# A minibinder against the trehalose operon repressor

The target is the trehalose operon repressor from Streptococcus, possibly a single domain of it.

Target sequence: MTEGGLIQKVQGRGSMVLKQEILNFPVSGLTSYQELTNVLQLSTKTDVVSLDMITVNSSLSHLTGFEPYSKVWKVVRTRSIDGKVSVVDTDYLAVDVVPELTTAIAEKSIYEYLENKLGLDIAYAQKEITVEPTNREERELMQSKDDYLVLIKSRVYLGDTQQFQYTESKHKIDKFRFVDFARRKHSL

Starting binder, 67 residues: GPVYFDLEYAGIPVKAVREGRRLSIAYRSLRGIPTFVRLRIPEDADAEEVIRLVMFLLVIIDRQFNQ

Backbone model:
């Protein structure tokens, strides 16, 4: 057991304590999004831009991992922090697993609904994070002038290894200043 | 060679490995979901920068599970 700090194990390197200044959040003690929001004194709101049931075509199948011709919910939501849209989430949820999905559910917590109402055995998630060019729709939804955004692609699986969700979460690059700090050799 | 990080986030063990520009992270989210993350990072990021990035990403990712 470590002494409650961050540990780096490389070629005999010792323990390291992480300091975080941009979001001003402690490394330990964070337990949920709402706790993070409270610590940062941020106000958040979720808006559903669209909710549709669609059939997976070949292009979408390659993107999401869902089988062609299967049906999925496509949910587009914006997340506002202090009145500014900072995140655009696009979720694809297998209709076979999630037979009903409403705007009211999507405005609250989809995962709470999946776990508490549907009783899904959500087993694991795989995520990939990249920096991508911002398109016109994203500029409009996020009111962003940035040429790039941070994209988090996620695939989420049930206990039987069935993928039931694919998500694209798009973040303004200024919210990822710590990705930028990895490149800030800013001493002059 | 690979660089390993054995970290802790909100009392939860976090394992990360860096191979050049590739960073992989494994942890259990605050909702209890085993989560595996891959990304590319700058080649010149040092260990402290990687740790800070990992912690920030876990906060953002857990946000997704609570929405």
């Amino acid at each position: 057991m470590t002494e409650g700090g961050l540990i780096q194990k490389v070629q005999g390197r010792g323990s390291m304590v992480l300091k975080q200044e941009i979001l001003n959040f402690p490394v330990s003690g964070l337990t949920s999004y709402q706790e993070l929001t409270n610590v940062l004194q941020l106000s958040t709101k979720t808006d559903v831009v669209s909710l549709d049931m669609i059939t997976v075509n070949s292009s979408l199948s390659h993107l999401t991992g869902f089988e062609p011709y299967s049906k999925v919910w496509k949910v587009v939501r914006t997340r506002s922090i202090d009145g500014k849209v900072s995140v655009v989430d696009t979720d694809y949820l297998a209709v076979d697993v999630v037979p009903e999905l409403t705007t009211a559910i999507a405005e609250k917590s989809i995962y709470e609904y999946l776990e508490n109402k549907l009783g899904l055995d959500i087993a694991y998630a795989q995520k990939e994070i990249t920096v991508e060019p911002t398109n016109r729709e994203e500029r409009e939804l996020m009111q962003s002038k940035d040429d790039y955004l941070v994209l988090i692609k996620s695939r989420v699986y049930l206990g039987d290894t069935q993928q039931f969700q694919y998500t694209e979460s798009k973040h303004k690059i200024d919210k990822f200043r710590f990705v930028d700090f990895a490149r800030r050799k800013h001493s002059l | 060679g690979p660089v390993y990080f054995d970290l802790e986030y909100a009392g939860i063990p976090v394992k990360a490995v860096r191979e050049g520009r590739r960073l992989s992270i494994a942890y259990r989210s605050l909702r209890g979901i085993p989560t595996f993350v891959r990304l590319r990072i700058p080649e010149d990021a040092d260990a402290e920068e990687v740790i800070r990035l990992v912690m920030f990403l876990l906060v953002i990712i857990d946000r997704q599970f609570n929405q």

Every verdict on binding comes from a prediction about the interface, and the structures too are computed, not measured.

## The C-terminus and the periphery

The first mutant carries Q67M. The binder's terminal Q67 rests against target R79 and hydrogen-bonds to it, while its backbone pairs with target I110. Predicted binding is much stronger, and this becomes the working design. In a shifted pose, M67 still lies against R79 and makes a backbone hydrogen bond to target R77. Methionine may suit the hydrocarbon stem of the arginine, though the shift could also contribute.

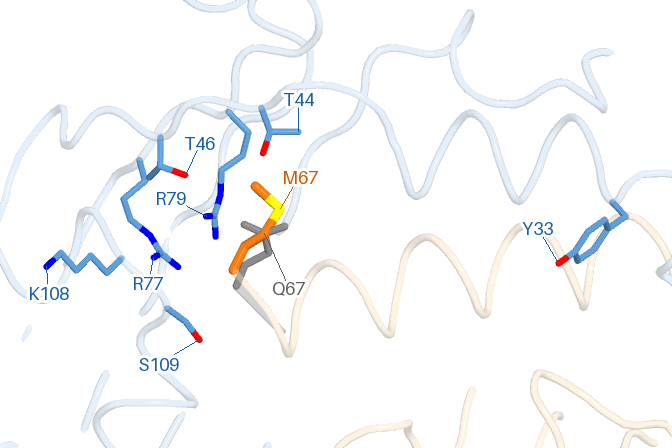
Q67M, with the old side chain gray, the new one orange, and target residues including Y33, R77 and R79 blue. In every panel, a dashed line is a polar contact in that particular model; some don't hold up in repeat predictions, and the text doesn't count them.

R21L and E48H alter a loop residue and a helix residue of the binder, neither in steady contact with the target. The mutant underperforms badly in silico. It cannot be placed reliably on the target, and the earlier contacts do not explain why.

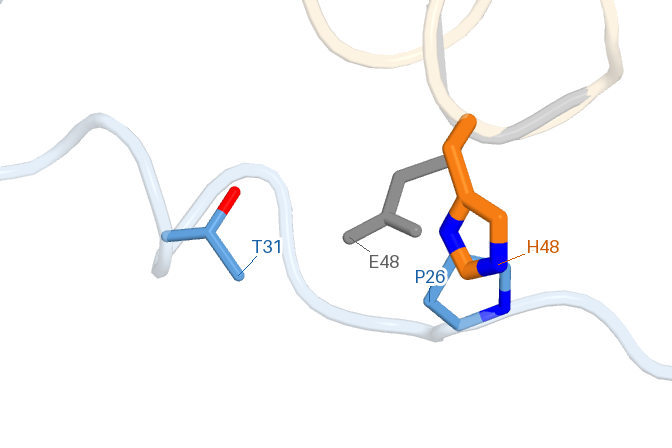
E48H, overlaid on the earlier pose, near target P26 and T31.

D6L replaces an aspartate in the binder's first strand that only grazes target Q20. A much weaker binder is expected, and the model finds no dependable pose. So slight a contact hardly accounts for the loss; D6 may instead matter to the binder's own fold.

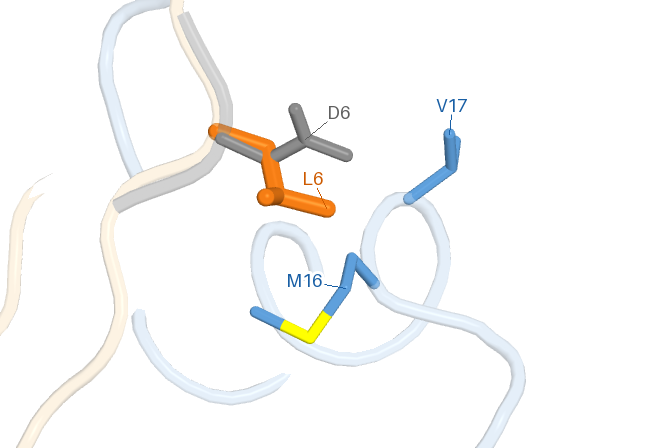
D6L, overlaid on the earlier pose, near target M16 and V17.

Near the binder's N-terminus, P2I changes a proline that brushes target V10. Predicted binding is essentially unchanged, and the mutation is not kept. The pose shifts and I2 finds no lasting partner, suggesting that this position contributes little.

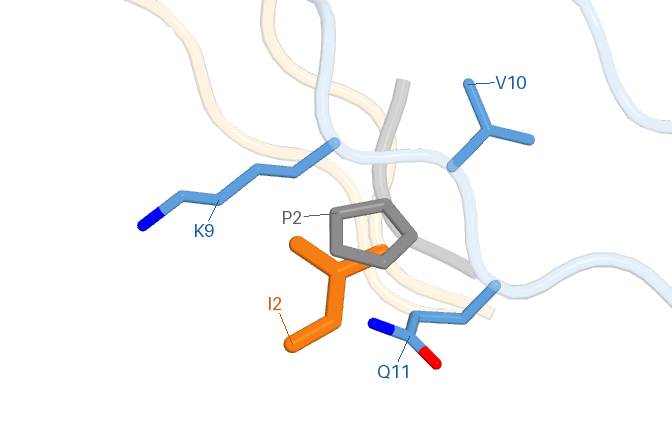
P2I beside target K9, V10 and Q11.

## The edge strand and its neighbors

R21F and R31K change two binder loop residues. R21 has no steady partner, whereas R31 lies against target Y111 and forms a salt bridge with target E115. Predicted binding is far weaker, with no reliable pose. Lysine keeps the charge but may lack the reach and flat guanidinium group needed here. However, both mutants that replace R21 fare poorly, so R31K cannot be singled out.

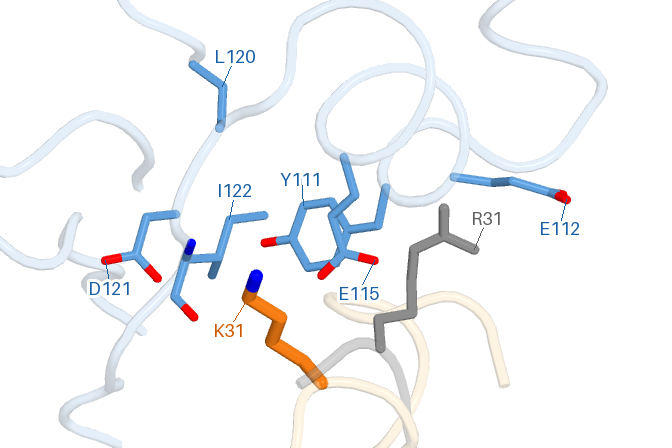
R31K near target Y111, E112 and E115.

The next mutant combines P34E and Q64E. P34, in the binder strand that pairs edge to edge with the target, touches target Y124 and bonds to the backbone of A125. Q64, in the helix, hydrogen-bonds to target K127 and S169. The pair greatly outperforms the working design in silico and is carried forward.

In the shifted pose, E34 retains its contacts and adds a backbone hydrogen bond with target A123, while E64 forms a salt bridge with target K127. Replacing proline supplies a backbone NH that can extend strand pairing, and glutamate complements lysine's charge. Either or both could explain the gain.

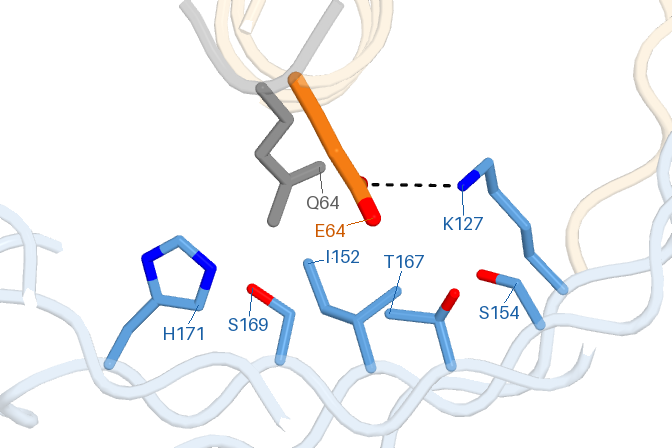
Q64E among target K127, I152, S169 and H171.

## The helix face

F56R replaces a binder phenylalanine nestled among target L36, K175, F176, F178 and V179. This mutant is expected to be a far weaker binder. No trustworthy pose emerges, plausibly because a charged group is costly to bury in this largely hydrophobic patch.

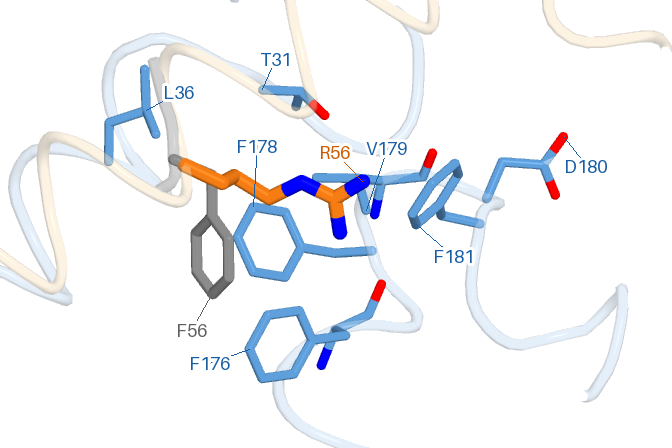
F56R, overlaid on the earlier pose, with target L36, F176, F178 and V179.

R63E reverses the charge of a helix residue that hydrogen-bonds to the backbone of target L42. It performs about as well as the working design in silico and is not adopted. E63 settles against target Y33 as the pose shifts. Binder M67 trades target T44 for D89, and binder V59 loses target L40, so gains and losses may cancel.

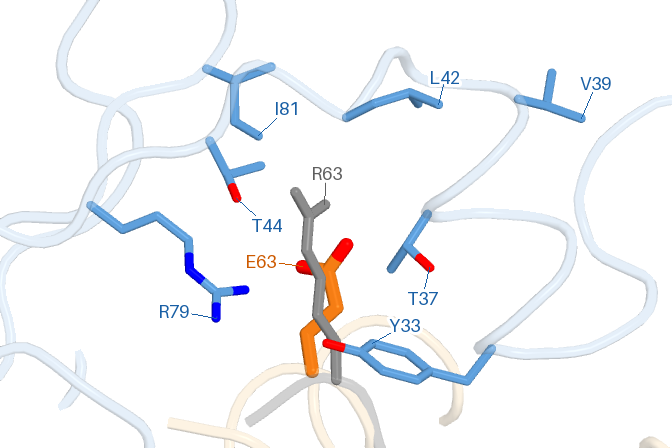
R63E near target Y33, L42 and R79.

I51F and E64Y put aromatic rings on the helix, where I51 touches target L18 and E64 pairs with target K127. Predicted binding is weaker. In a shifted pose, F51 has no steady partner, and Y64 lies against target V39, L40 and T44, hydrogen-bonding to the backbones of the first two. These contacts may not repay the lost salt bridge, although I51F could share the blame.

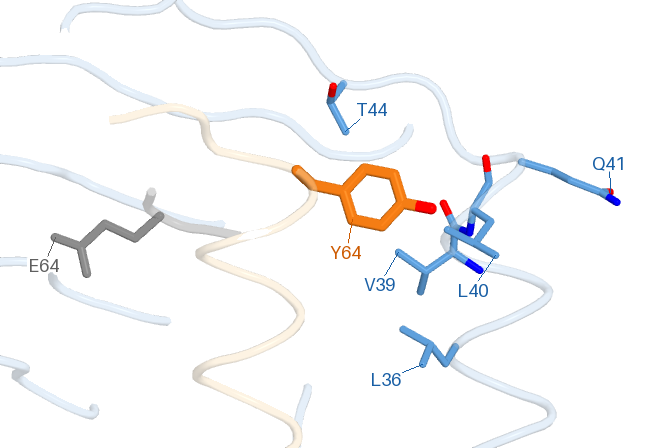
E64Y near target V39, L40 and T44, with the earlier binder overlaid on the new pose.

R18H is combined with R63E. Binder R18, in the second strand, has no steady target contact, while R63 bonds to the backbone of target L42. This mutant outperforms the working design in silico and replaces it.

E63 again touches target Y33, but now also forms a salt bridge with target R79. With the shift in pose, binder M55 meets target L30, V59 meets target Y33, and E64 hydrogen-bonds to target S169. Because R63E alone makes no clear difference, R18H appears to matter, by itself or in combination. H18 has no steady partner either, so its effect is presumably indirect.

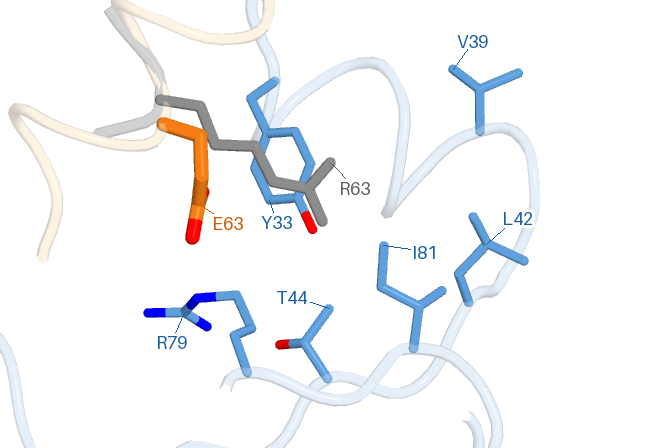
R63E with target Y33, T44, R79 and I81.

R40E is paired with F56R. Binder R40 skims target I129 and L188, while F56 sits against target K175, F176 and F178. The mutant underperforms by a wide margin in silico. E40 only grazes target F181, R56 holds no steady contact, and binder I41 and P42 lose their packing on F181. Both mutants containing F56R fare badly, which supports a need for hydrophobic bulk there.

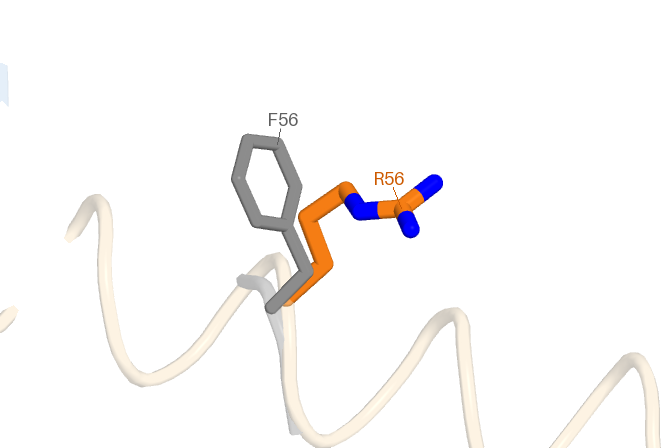
F56R, with the earlier binder overlaid on the new pose.

## Side chains along the strand and helix

T35L and R52Y change a strand threonine that touches target K127 and a helix arginine that just reaches target F178. The result is expected to be a weaker binder. L35 rests on target A125 instead, Y52 finds no steady partner, and binder I41, P42 and L53 lose their hold on target F181. That loosening may explain the decline, but it cannot be assigned to either mutation.

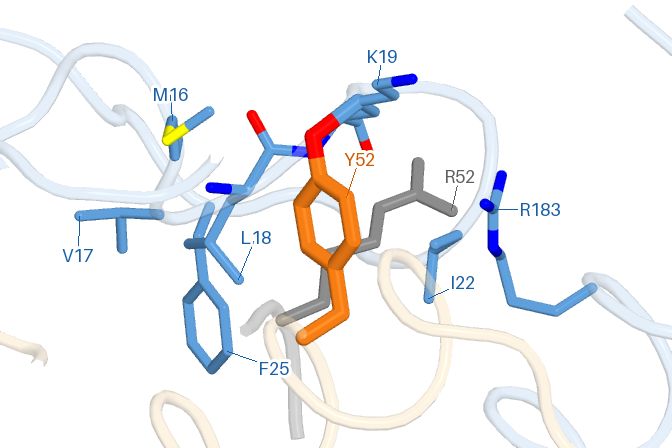
R52Y near target L18, I22, F25 and R183.

L39Q makes a strand residue polar where it lies against target I129. Predicted binding is much weaker. Q39 still touches I129 and hydrogen-bonds to its backbone, but binder R38 loses both its backbone pairing with I129 and its salt bridge with target E128. Binder V37 also parts from I129. The glutamine amide may compete with the strand pairing that leucine supports.

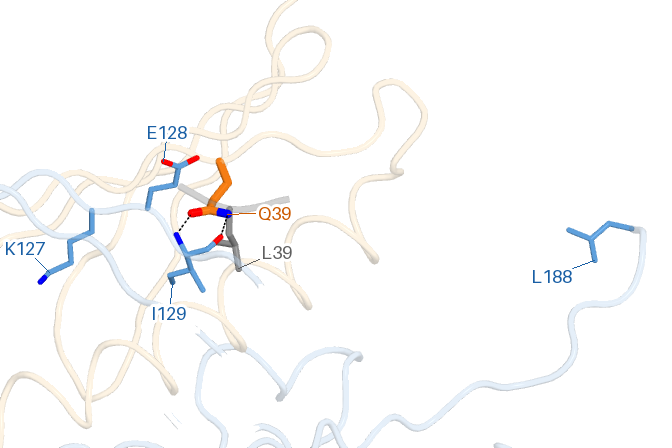
L39Q beside target K127, E128 and I129.

V37D and R52D introduce two aspartates. Binder V37 contacts target K127 and I129, while R52 lightly touches target F178. In silico, the mutant underperforms severely and yields no reliable pose. Despite the nearby lysine, aspartate probably suits position 37 poorly, since it disfavors strands and cannot replace nonpolar packing. R52D may also contribute.

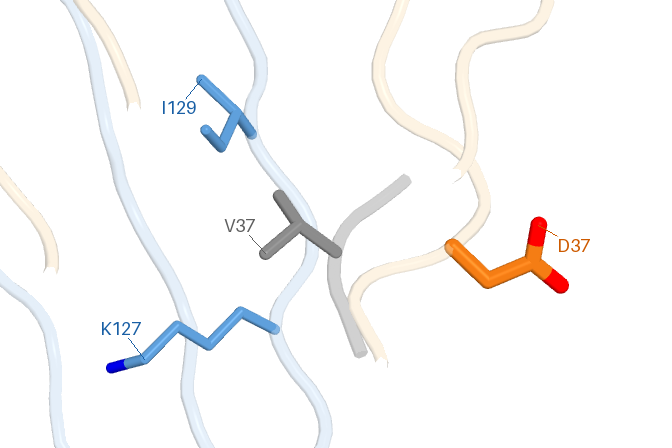
V37D, overlaid on the earlier pose, with target K127 and I129.

I41Y comes with E64I. Binder I41, in a loop, lies against target F181 and L188, and E64 engages target K127, I152 and S169. Predicted binding is weaker. The binder adopts a different pose, with Y41 lacking steady contacts and I64 touching target V39. Both mutants that remove E64 lose ground, consistent with a useful salt bridge, though each carries another mutation.

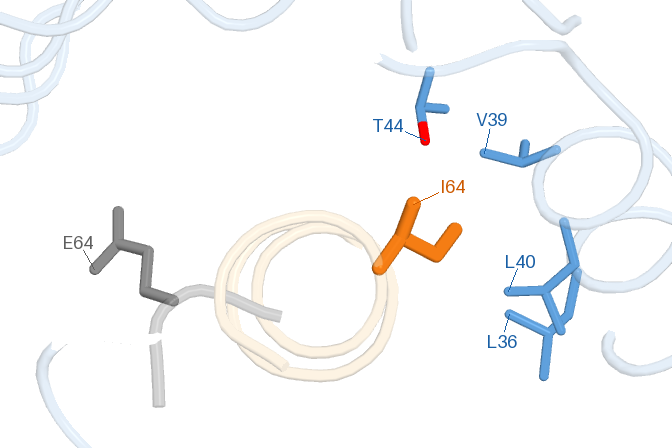
E64I near target L36, V39 and L40, with the earlier binder overlaid on the new pose.

T35Y enlarges a strand residue touching target K127, while I51V trims a helix residue touching target I22. This mutant underperforms in silico. Y35 spans target A125 and K127, but V51 merely brushes target M16. As the pose shifts, binder R31 loses target Y111 and binder F65 loses K127. Crowding on the strand or reduced helix packing could be responsible.

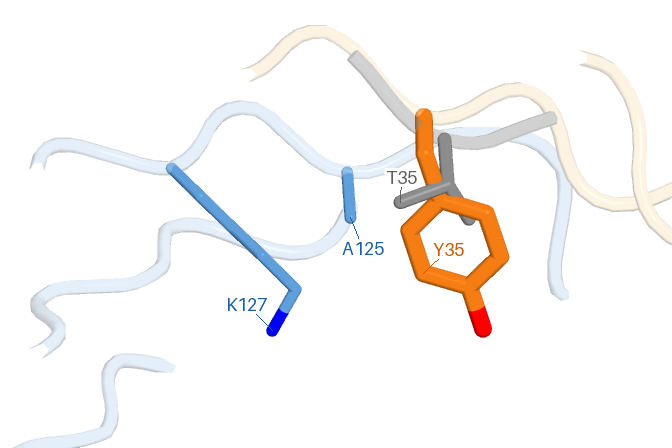
T35Y beside target A125 and K127.

## The interface as a whole

The best design overall carries R18H, P34E, R63E, Q64E and Q67M. Its interface is modelled with confidence, and its predicted binding is far stronger than that of the starting binder.

Final sequence: GPVYFDLEYAGIPVKAVHEGRRLSIAYRSLRGIETFVRLRIPEDADAEEVIRLVMFLLVIIDEEFNM

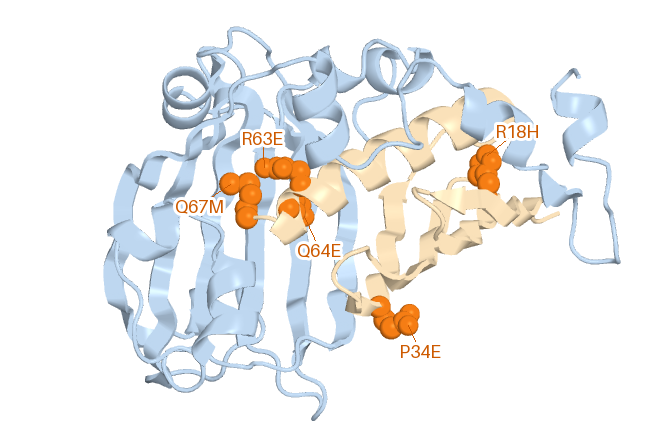
The final complex, with the target pale blue, the binder pale orange, and side chains that differ from the start as orange spheres.

The predictions favor a binder strand whose positions 34, 36 and 38 pair with the target backbone from A123 to I129. Position 34 appears to benefit from a free backbone NH, and positions 37 and 39 from nonpolar side chains against target I129. On either side, binder R31 pairs with target E115, and binder I41 and P42 cover target F181.

Along the helix, they favor a hydrophobic ring at position 56 against target F176 and F178, and glutamate at 64 facing target K127. Glutamate at 63 reaches target R79, though a gain appears only alongside H18. The clearest single improvement is methionine at 67, beside target R77 and R79.

The predictions argue most directly against arginine at 56, glutamine at 39 and leucine at 6. Paired mutations also suggest caution with aspartate at 37, bulk at 35, and the removal of E64, R31 or R21. Even residues that make little contact with the target are not necessarily free to change.